# Designing a minibinder against a Desulfonauticus ATPase domain protein

The target is a histidine kinase-like ATPase domain-containing protein from Desulfonauticus.

Target sequence: MNLKIFKYNFFLKVSFYADLNCIASVMECVLDFLKGWNIDVSDFKLNLILREALNNAIIHGARLDKKKKILFWLKKEKKRLYFFIRDPGAGFNFLSFGKKPEEFCPRGWGIYLIRHYSSGCRFFYPGNKFLFWVDLEESKKNRL

Starting binder: DEDAKMDLYLEIVDNKDKYSKKLKKKLKKFFKKVVDILEKLGVDSPLKAMAQFSYYDFLEDEN

Computed backbone of the complex, before any changes:
Amino acid sequence: MNLKIFKYNFFLKVSFYADLNCIASVMECVLDFLKGWNIDVSDFKLNLILREALNNAIIHGARLDKKKKILFWLKKEKKRLYFFIRDPGAGFNFLSFGKKPEEFCPRGWGIYLIRHYSSGCRFFYPGNKFLFWVDLEESKKNRL
Amino acid sequence: DEDAKMDLYLEIVDNKDKYSKKLKKKLKKFFKKVVDILEKLGVDSPLKAMAQFSYYDFLEDEN
Repeated sequence: MNLKIFKYNFFLKVSFYADLNCIASVMECVLDFLKGWNIDVSDFKLNLILREALNNAIIHGARLDKKKKILFWLKKEKKRLYFFIRDPGAGFNFLSFGKKPEEFCPRGWGIYLIRHYSSGCRFFYPGNKFLFWVDLEESKKNRL
Repeated sequence: DEDAKMDLYLEIVDNKDKYSKKLKKKLKKFFKKVVDILEKLGVDSPLKAMAQFSYYDFLEDEN
């Protein structure tokens, strides 16, 4: 249950074992970091999608192997937060496997929710690296 | 293409342990320059975020 925490200016890195019990600690670490920057994170959707991303990494990426580590980082920009998660898994085919690429195909409710409620997201080869971002409240307020 | 650059940055980071100490220092310097350029341009994009992540990953390795 040990977190390894690394802080730089606008950057938070957390390395932790793939244990579902770590999610609450990672969430607390994120909220604490964002409070230090006076960022208003009352948006319930951030809590939802971040938990789903962490769940996916632990359950599907690490397959609940508590001996494996997950890398999480958070980068704060003026009007946007970037979240990156690397799990220790072999990945999955988030593009078409074989001859023709398929469009990005979400797997399970977690990925669908993140795609729907984030401001954008992207998987990277081989599918064990995931980036998503959310626009901060004032920048997203009634954008057409 | 920003997507291709981000894929390249992550591939470089994934292979970091295979690089000589001299190459690691060059790559750290490269990522620092990329970040500095994007900050000067006022860019707020996934590309800058990934460049910053890459820079700190190489910086951490020196300790």

Every structure here is a computed model of target and binder together, and every outcome is a prediction from those models, not a measurement.

## Round 1

What happens when the binder's third helix takes M to Y at position 50 and F to L at position 53? Predicted affinity decreases, and the variant has no reliable pose. In the parent, the best design so far, M50 rests on target F84 and L131, and F53 on target F11, W73 and F84. Reshaping both side chains may spoil their fit to this hydrophobic patch.

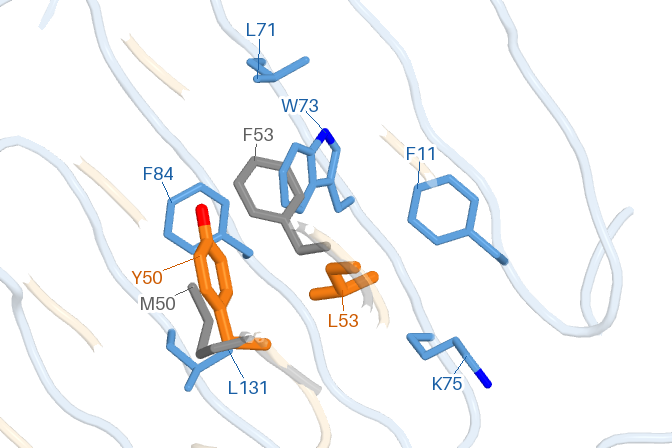
M to Y at position 50 and F to L at position 53 near target F11, W73, F84 and L131, with old side chains gray, new ones orange and target residues blue. In every panel, a dashed line is a polar contact in that particular model; a bond that most other predictions lack is treated as absent in the text.

## Round 2

How does the first helix respond to D to P at position 7 and D to E at position 14? The pair is computed to be unfavorable, and the model cannot place the binder with confidence. Binder D7 formed a salt bridge with target R122, and D14 with target R86 and K129. Glutamate keeps its charge, so helix-breaking proline is the likelier cause, though neither is tested alone.

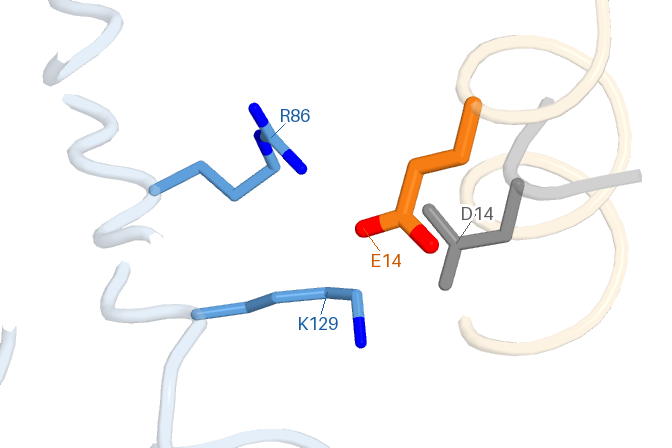
D to E at position 14, beside target R86 and K129.

## Round 3

What about Q to E at position 52 with E to Y at position 60? Predicted affinity is essentially unchanged, so the parent stays. Binder E52 gains a salt bridge with target K75 but sits near the like charge of target E77. Binder Y60 gives up a salt bridge with target K13, keeps target F6 and adds target Y8. Gains and losses may cancel.

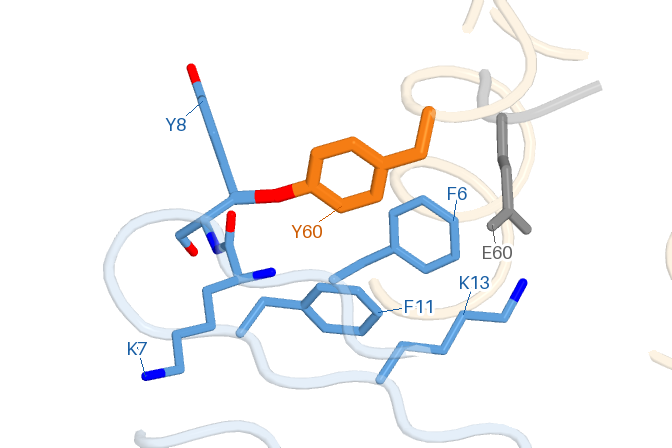
E to Y at position 60, with target F6, Y8, F11 and K13.

## Round 4

Suppose we make D to Y at position 44 and M to H at position 50: what follows? The variant is inferior by the score, with no dependable pose. Binder D44, in a loop, lay near target E77 and hydrogen-bonded to target Y82. Tyrosine may disturb that arrangement, or the more polar histidine may suit target F84 and L131 less well than methionine did.

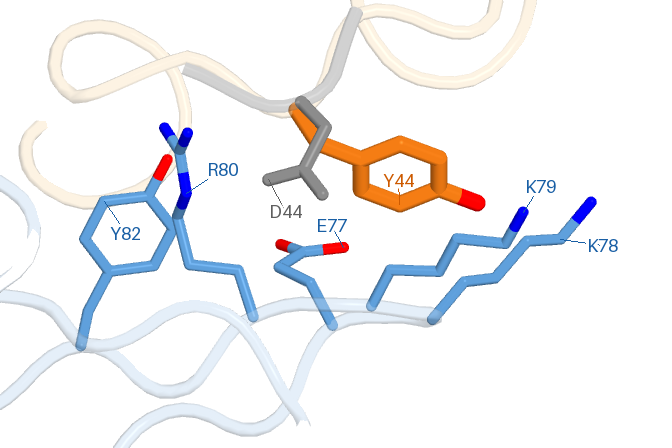
D to Y at position 44, laid onto the parent's pose near target E77, K78 and Y82.

## Round 5

What comes of L to G at position 10 and E to V at position 60? The score hardly moves, and the parent is kept. Binder L10 lay against target F84, F124 and K129, whereas glycine only grazes K129. Binder V60 keeps target F6 but loses the K13 salt bridge. Binder Y56 picks up target W73, but other packing is lost, so the contacts do not explain this tolerance.

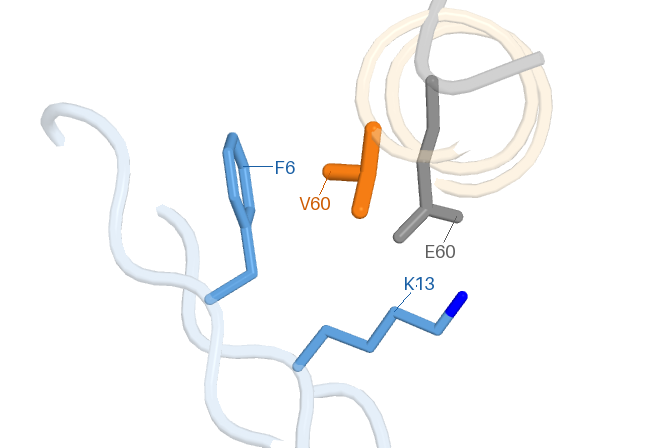
E to V at position 60, beside target F6 and K13.

## Round 6

How do M to Q at position 50 and F to R at position 53 fare? They are predicted to weaken binding, and no trustworthy pose emerges. Both old side chains covered hydrophobic target residues, including F84. Burying an amide and a positive charge there would probably cost their hydration with little in return.

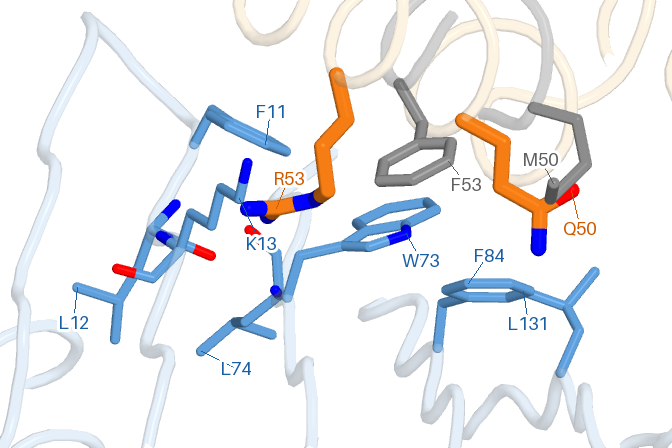
M to Q at position 50 and F to R at position 53, laid onto the parent's pose near target F11, W73, F84 and L131.

## Round 7

What do A to V at position 49 and F to M at position 53 do? Predicted affinity increases greatly, and this variant becomes the parent. Binder A49 touched target Y82, and the larger valine also reaches target E77. Binder M53 keeps target F11 and W73 while trading F84 for K75. Elsewhere, binder L10 gains target W73, and binder D44 no longer sits close to target E77. Flexible methionine and a fuller position 49 may seat the helices better, but the credit cannot be divided.

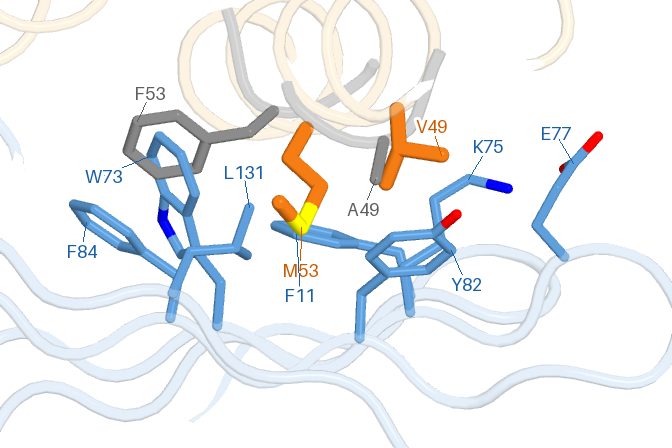
A to V at position 49 and F to M at position 53, among target F11, W73, K75, E77, Y82 and F84.

## Round 8

What is the effect of D to E at position 7 and M to L at position 50? The pair is computed to be favorable, and both mutations are carried forward. In the parent's pose, binder D7 only brushes target F124 and Y125. The longer glutamate lies against both and hydrogen-bonds to the backbone of Y125. Binder L50 meets target F124 and L131, as M50 did in this parent. The extra reach at position 7 is the visible gain, though leucine may contribute.

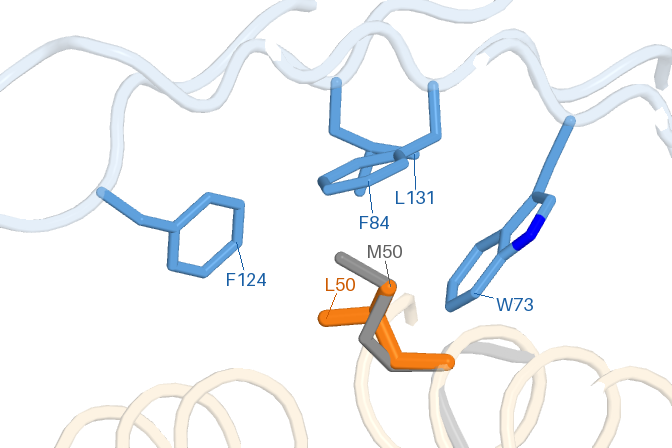
M to L at position 50, with target W73, F84, F124 and L131.

## Round 9

Where do Y to F at position 9 and Q to E at position 52 leave us? They leave predicted affinity about level, and the parent stands. Binder position 9 has no lasting target contact with either ring. Binder Q52 hydrogen-bonded to target K75, and glutamate makes that a salt bridge, but repulsion from target E77 may again offset the attraction.

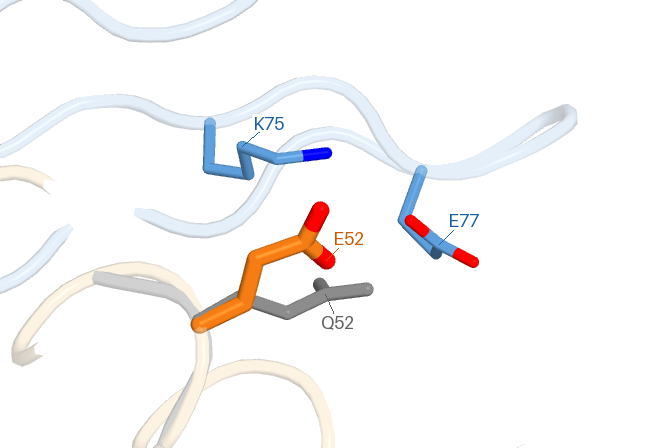
Q to E at position 52, near target K75 and E77.

## Round 10

What if we try M to L at position 53 and E to R at position 60? The variant is far inferior by the score and lacks a credible pose. Branched leucine may not fit against target F11, W73 and K75 as methionine does. Arginine also puts a positive charge where binder E60 paired with target K13. Since tyrosine and valine were tolerated there, repulsion is a likelier problem than the lost salt bridge.

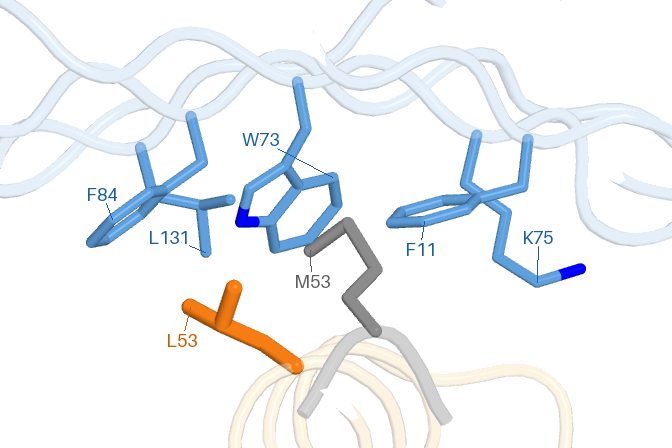
M to L at position 53, among target F11, W73, K75 and F84.

## Round 11

How does the design take D to Y at position 14 and D to L at position 57? Predicted affinity decreases sharply, and the binder's placement becomes uncertain. Binder D14 paired with target R86 and K129, while binder D57 formed a salt bridge with target K13 and a hydrogen bond with target W73. Neither replacement can form salt bridges, which plausibly accounts for the drop.

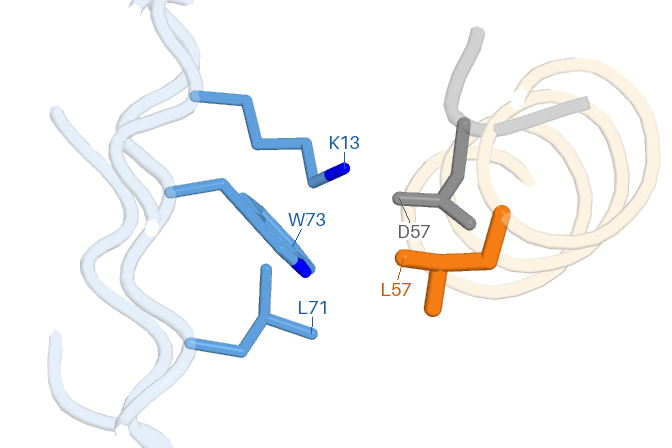
D to L at position 57, beside target K13, L71 and W73.

## Round 12

What results from E to I at position 7 and V to D at position 49? They are predicted to weaken binding greatly, with no convincing pose. Isoleucine's side chain cannot make the hydrogen bond from binder E7 to the backbone of target Y125. Aspartate brings a negative charge to where binder V49 pressed against target Y82 and the acidic E77. Either could be responsible.

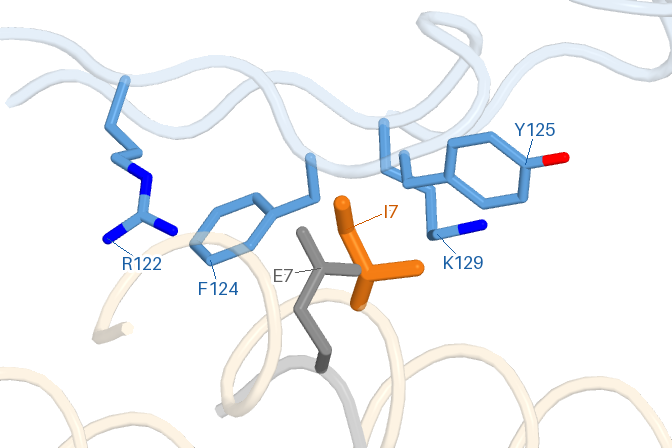
E to I at position 7, laid onto the parent's pose near target R122, F124, Y125 and K129.

## Round 13

What do we get from E to K at position 11, in the first helix, and L to I at position 27, in the second? The variant is superior by the score and becomes the parent. Neither position touches the target consistently, before or after, so the contacts offer no explanation. An effect on the binder's own fold or charge distribution is possible.

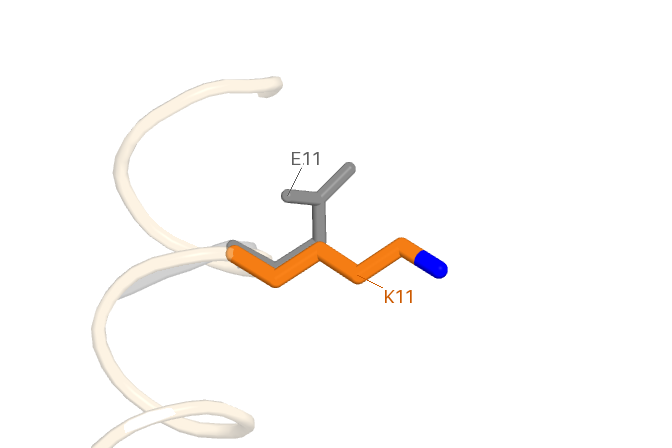
E to K at position 11, with no target residue close enough to be drawn.

## Round 14

How do D to N at position 57 and L to M at position 59 compare with the parent? Predicted affinity decreases. Binder N57 still touches target W73 but loses the hydrogen bond to it, and its salt bridge with target K13 becomes a hydrogen bond. Binder M59 rests on target Y8 just as leucine did. The missing charge at position 57 therefore looks the likelier cause.

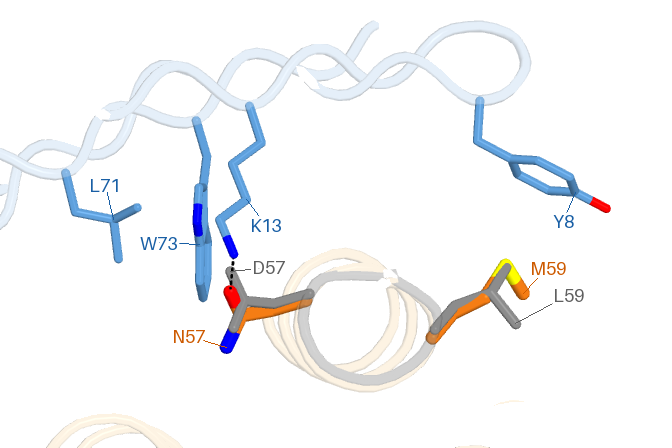
D to N at position 57 and L to M at position 59, with target Y8, K13 and W73.

## Round 15

What follows from L to V at position 50 and E to R at position 60? The combination is computed to be unfavorable. Binder L50 lay against target F124, while the shorter valine only skims target L131. Binder R60 keeps target F6 but loses all contact with K13. Too little reach at one site and a reversed charge at the other may both matter.

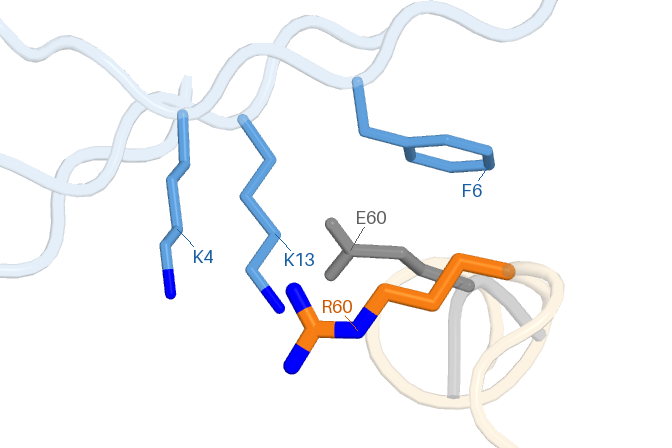
E to R at position 60, near target K4, F6 and K13.

## Round 16

What about P to L at position 46, at the start of the third helix, with S to A at position 54? The two designs are about equal by the score, so the parent remains. Binder L46 keeps target Y82 and W133 and adds L131, but binder V49 loses its packing on target K75 and binder Q52 its hydrogen bond to it, perhaps cancelling the gain. Binder position 54 scarcely meets target W73 either way.

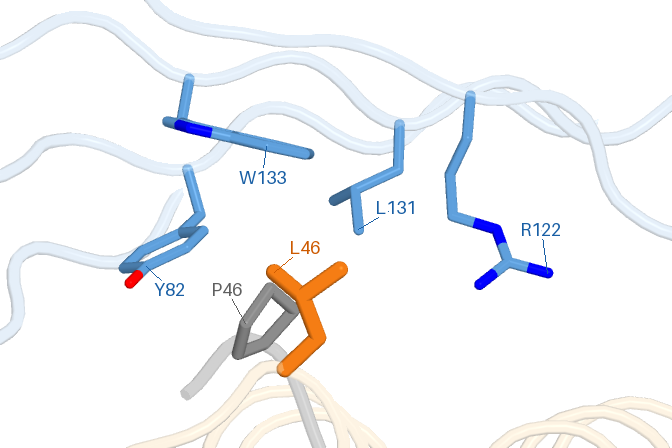
P to L at position 46, with target Y82, L131 and W133.

## Round 17

How does the first helix handle L to P at position 10 and V to L at position 13? Predicted affinity decreases steeply. Binder P10 keeps target F124 and K129 but loses W73 and F84. Binder L13 extends from target W73 to L71, F84 and R86, while binder E7 loses its packing on target Y125. Glycine at position 10 was tolerated in an earlier parent, so lost bulk is an incomplete explanation. Proline may distort the helix, or L13 may crowd the interface.

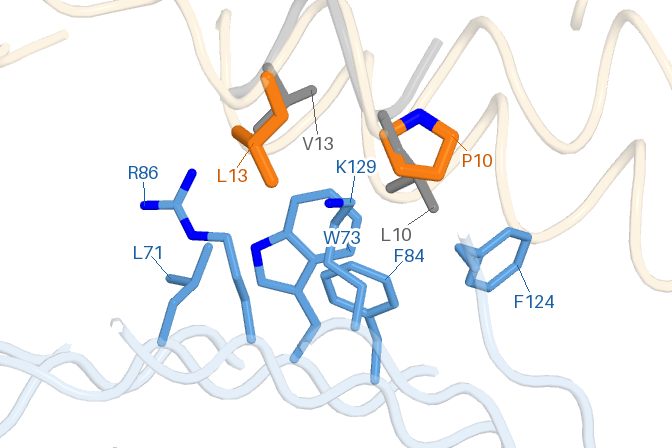
L to P at position 10 and V to L at position 13, among target L71, W73, F84, R86, F124 and K129.

## Round 18

What happens when Q to E at position 52 is combined with S to A at position 54? Predicted affinity holds about steady, and neither mutation is kept. Binder E52 again pairs with target K75 while approaching target E77, and binder A54 stays at the fringe of target W73. A new salt bridge seems to earn little beside a like charge.

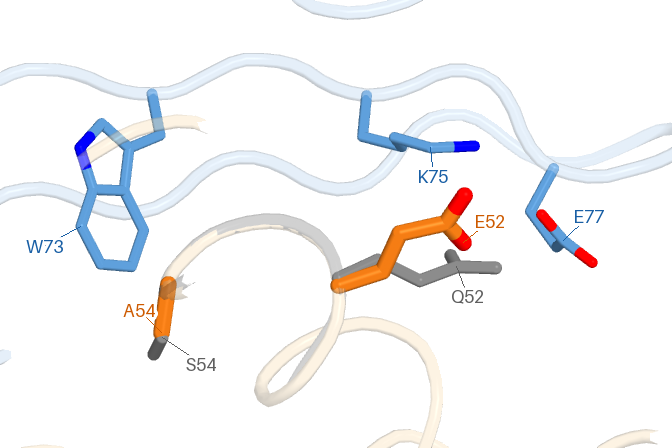
Q to E at position 52 and S to A at position 54, with target W73, K75 and E77.

## Round 19

What is the result of E to D at position 7 and D to H at position 44? The pair is predicted to weaken binding, and the parent is retained. Binder D7 makes only glancing contact with target R122, F124 and Y125, and the backbone hydrogen bond is gone. Binder H44 leans on target K78, which aspartate hardly reached. The loss fits round 8, where lengthening position 7 accompanied a gain, although histidine may share the blame.

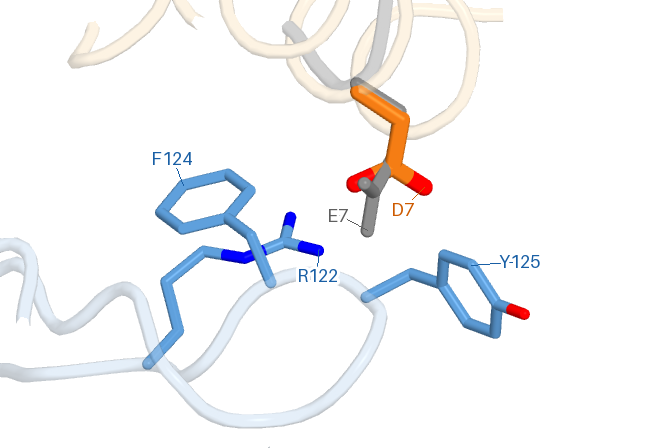
E to D at position 7, near target R122, F124 and Y125.

## What does this target want from a binder?

The best design comes from round 13. It is far superior to the start by the score, and its interface is modelled with confidence. It carries D to E at position 7, E to K at 11, L to I at 27, A to V at 49, M to L at 50 and F to M at 53.

Final binder: DEDAKMELYLKIVDNKDKYSKKLKKKIKKFFKKVVDILEKLGVDSPLKVLAQMSYYDFLEDEN

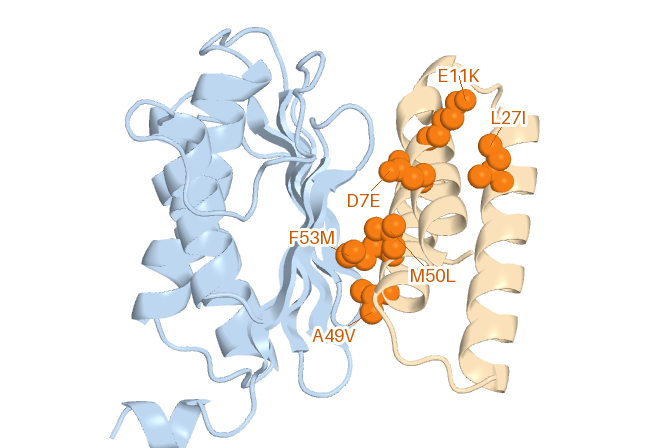
The final complex, with the target pale blue, the binder pale orange and side chains that differ from the start as orange spheres.

The predictions favor laying the first and third helices across the aromatic-rich face of the target's strands. At the center, they favor binder V49 against target K75, E77 and Y82, binder L50 against target F124, and flexible binder M53 against target F11, W73 and K75. Binder L10 and Y56 extend this hydrophobic cover.

Around that center, the predictions favor acidic side chains: binder E7, long enough to reach the backbone of target Y125; binder D14, facing target R86 and K129; and binder D57, facing target K13 and W73. Binder positions 46, 52 and 54 accept the substitutions tried, as does 60, except for arginine.

The predictions disfavor proline within the first helix, polar or charged residues at 49, 50 and 53, valine at 50, leucine at 53, and removing the charge at 14 or 57. Because every mutation came with a partner, each of these single-position preferences remains an inference.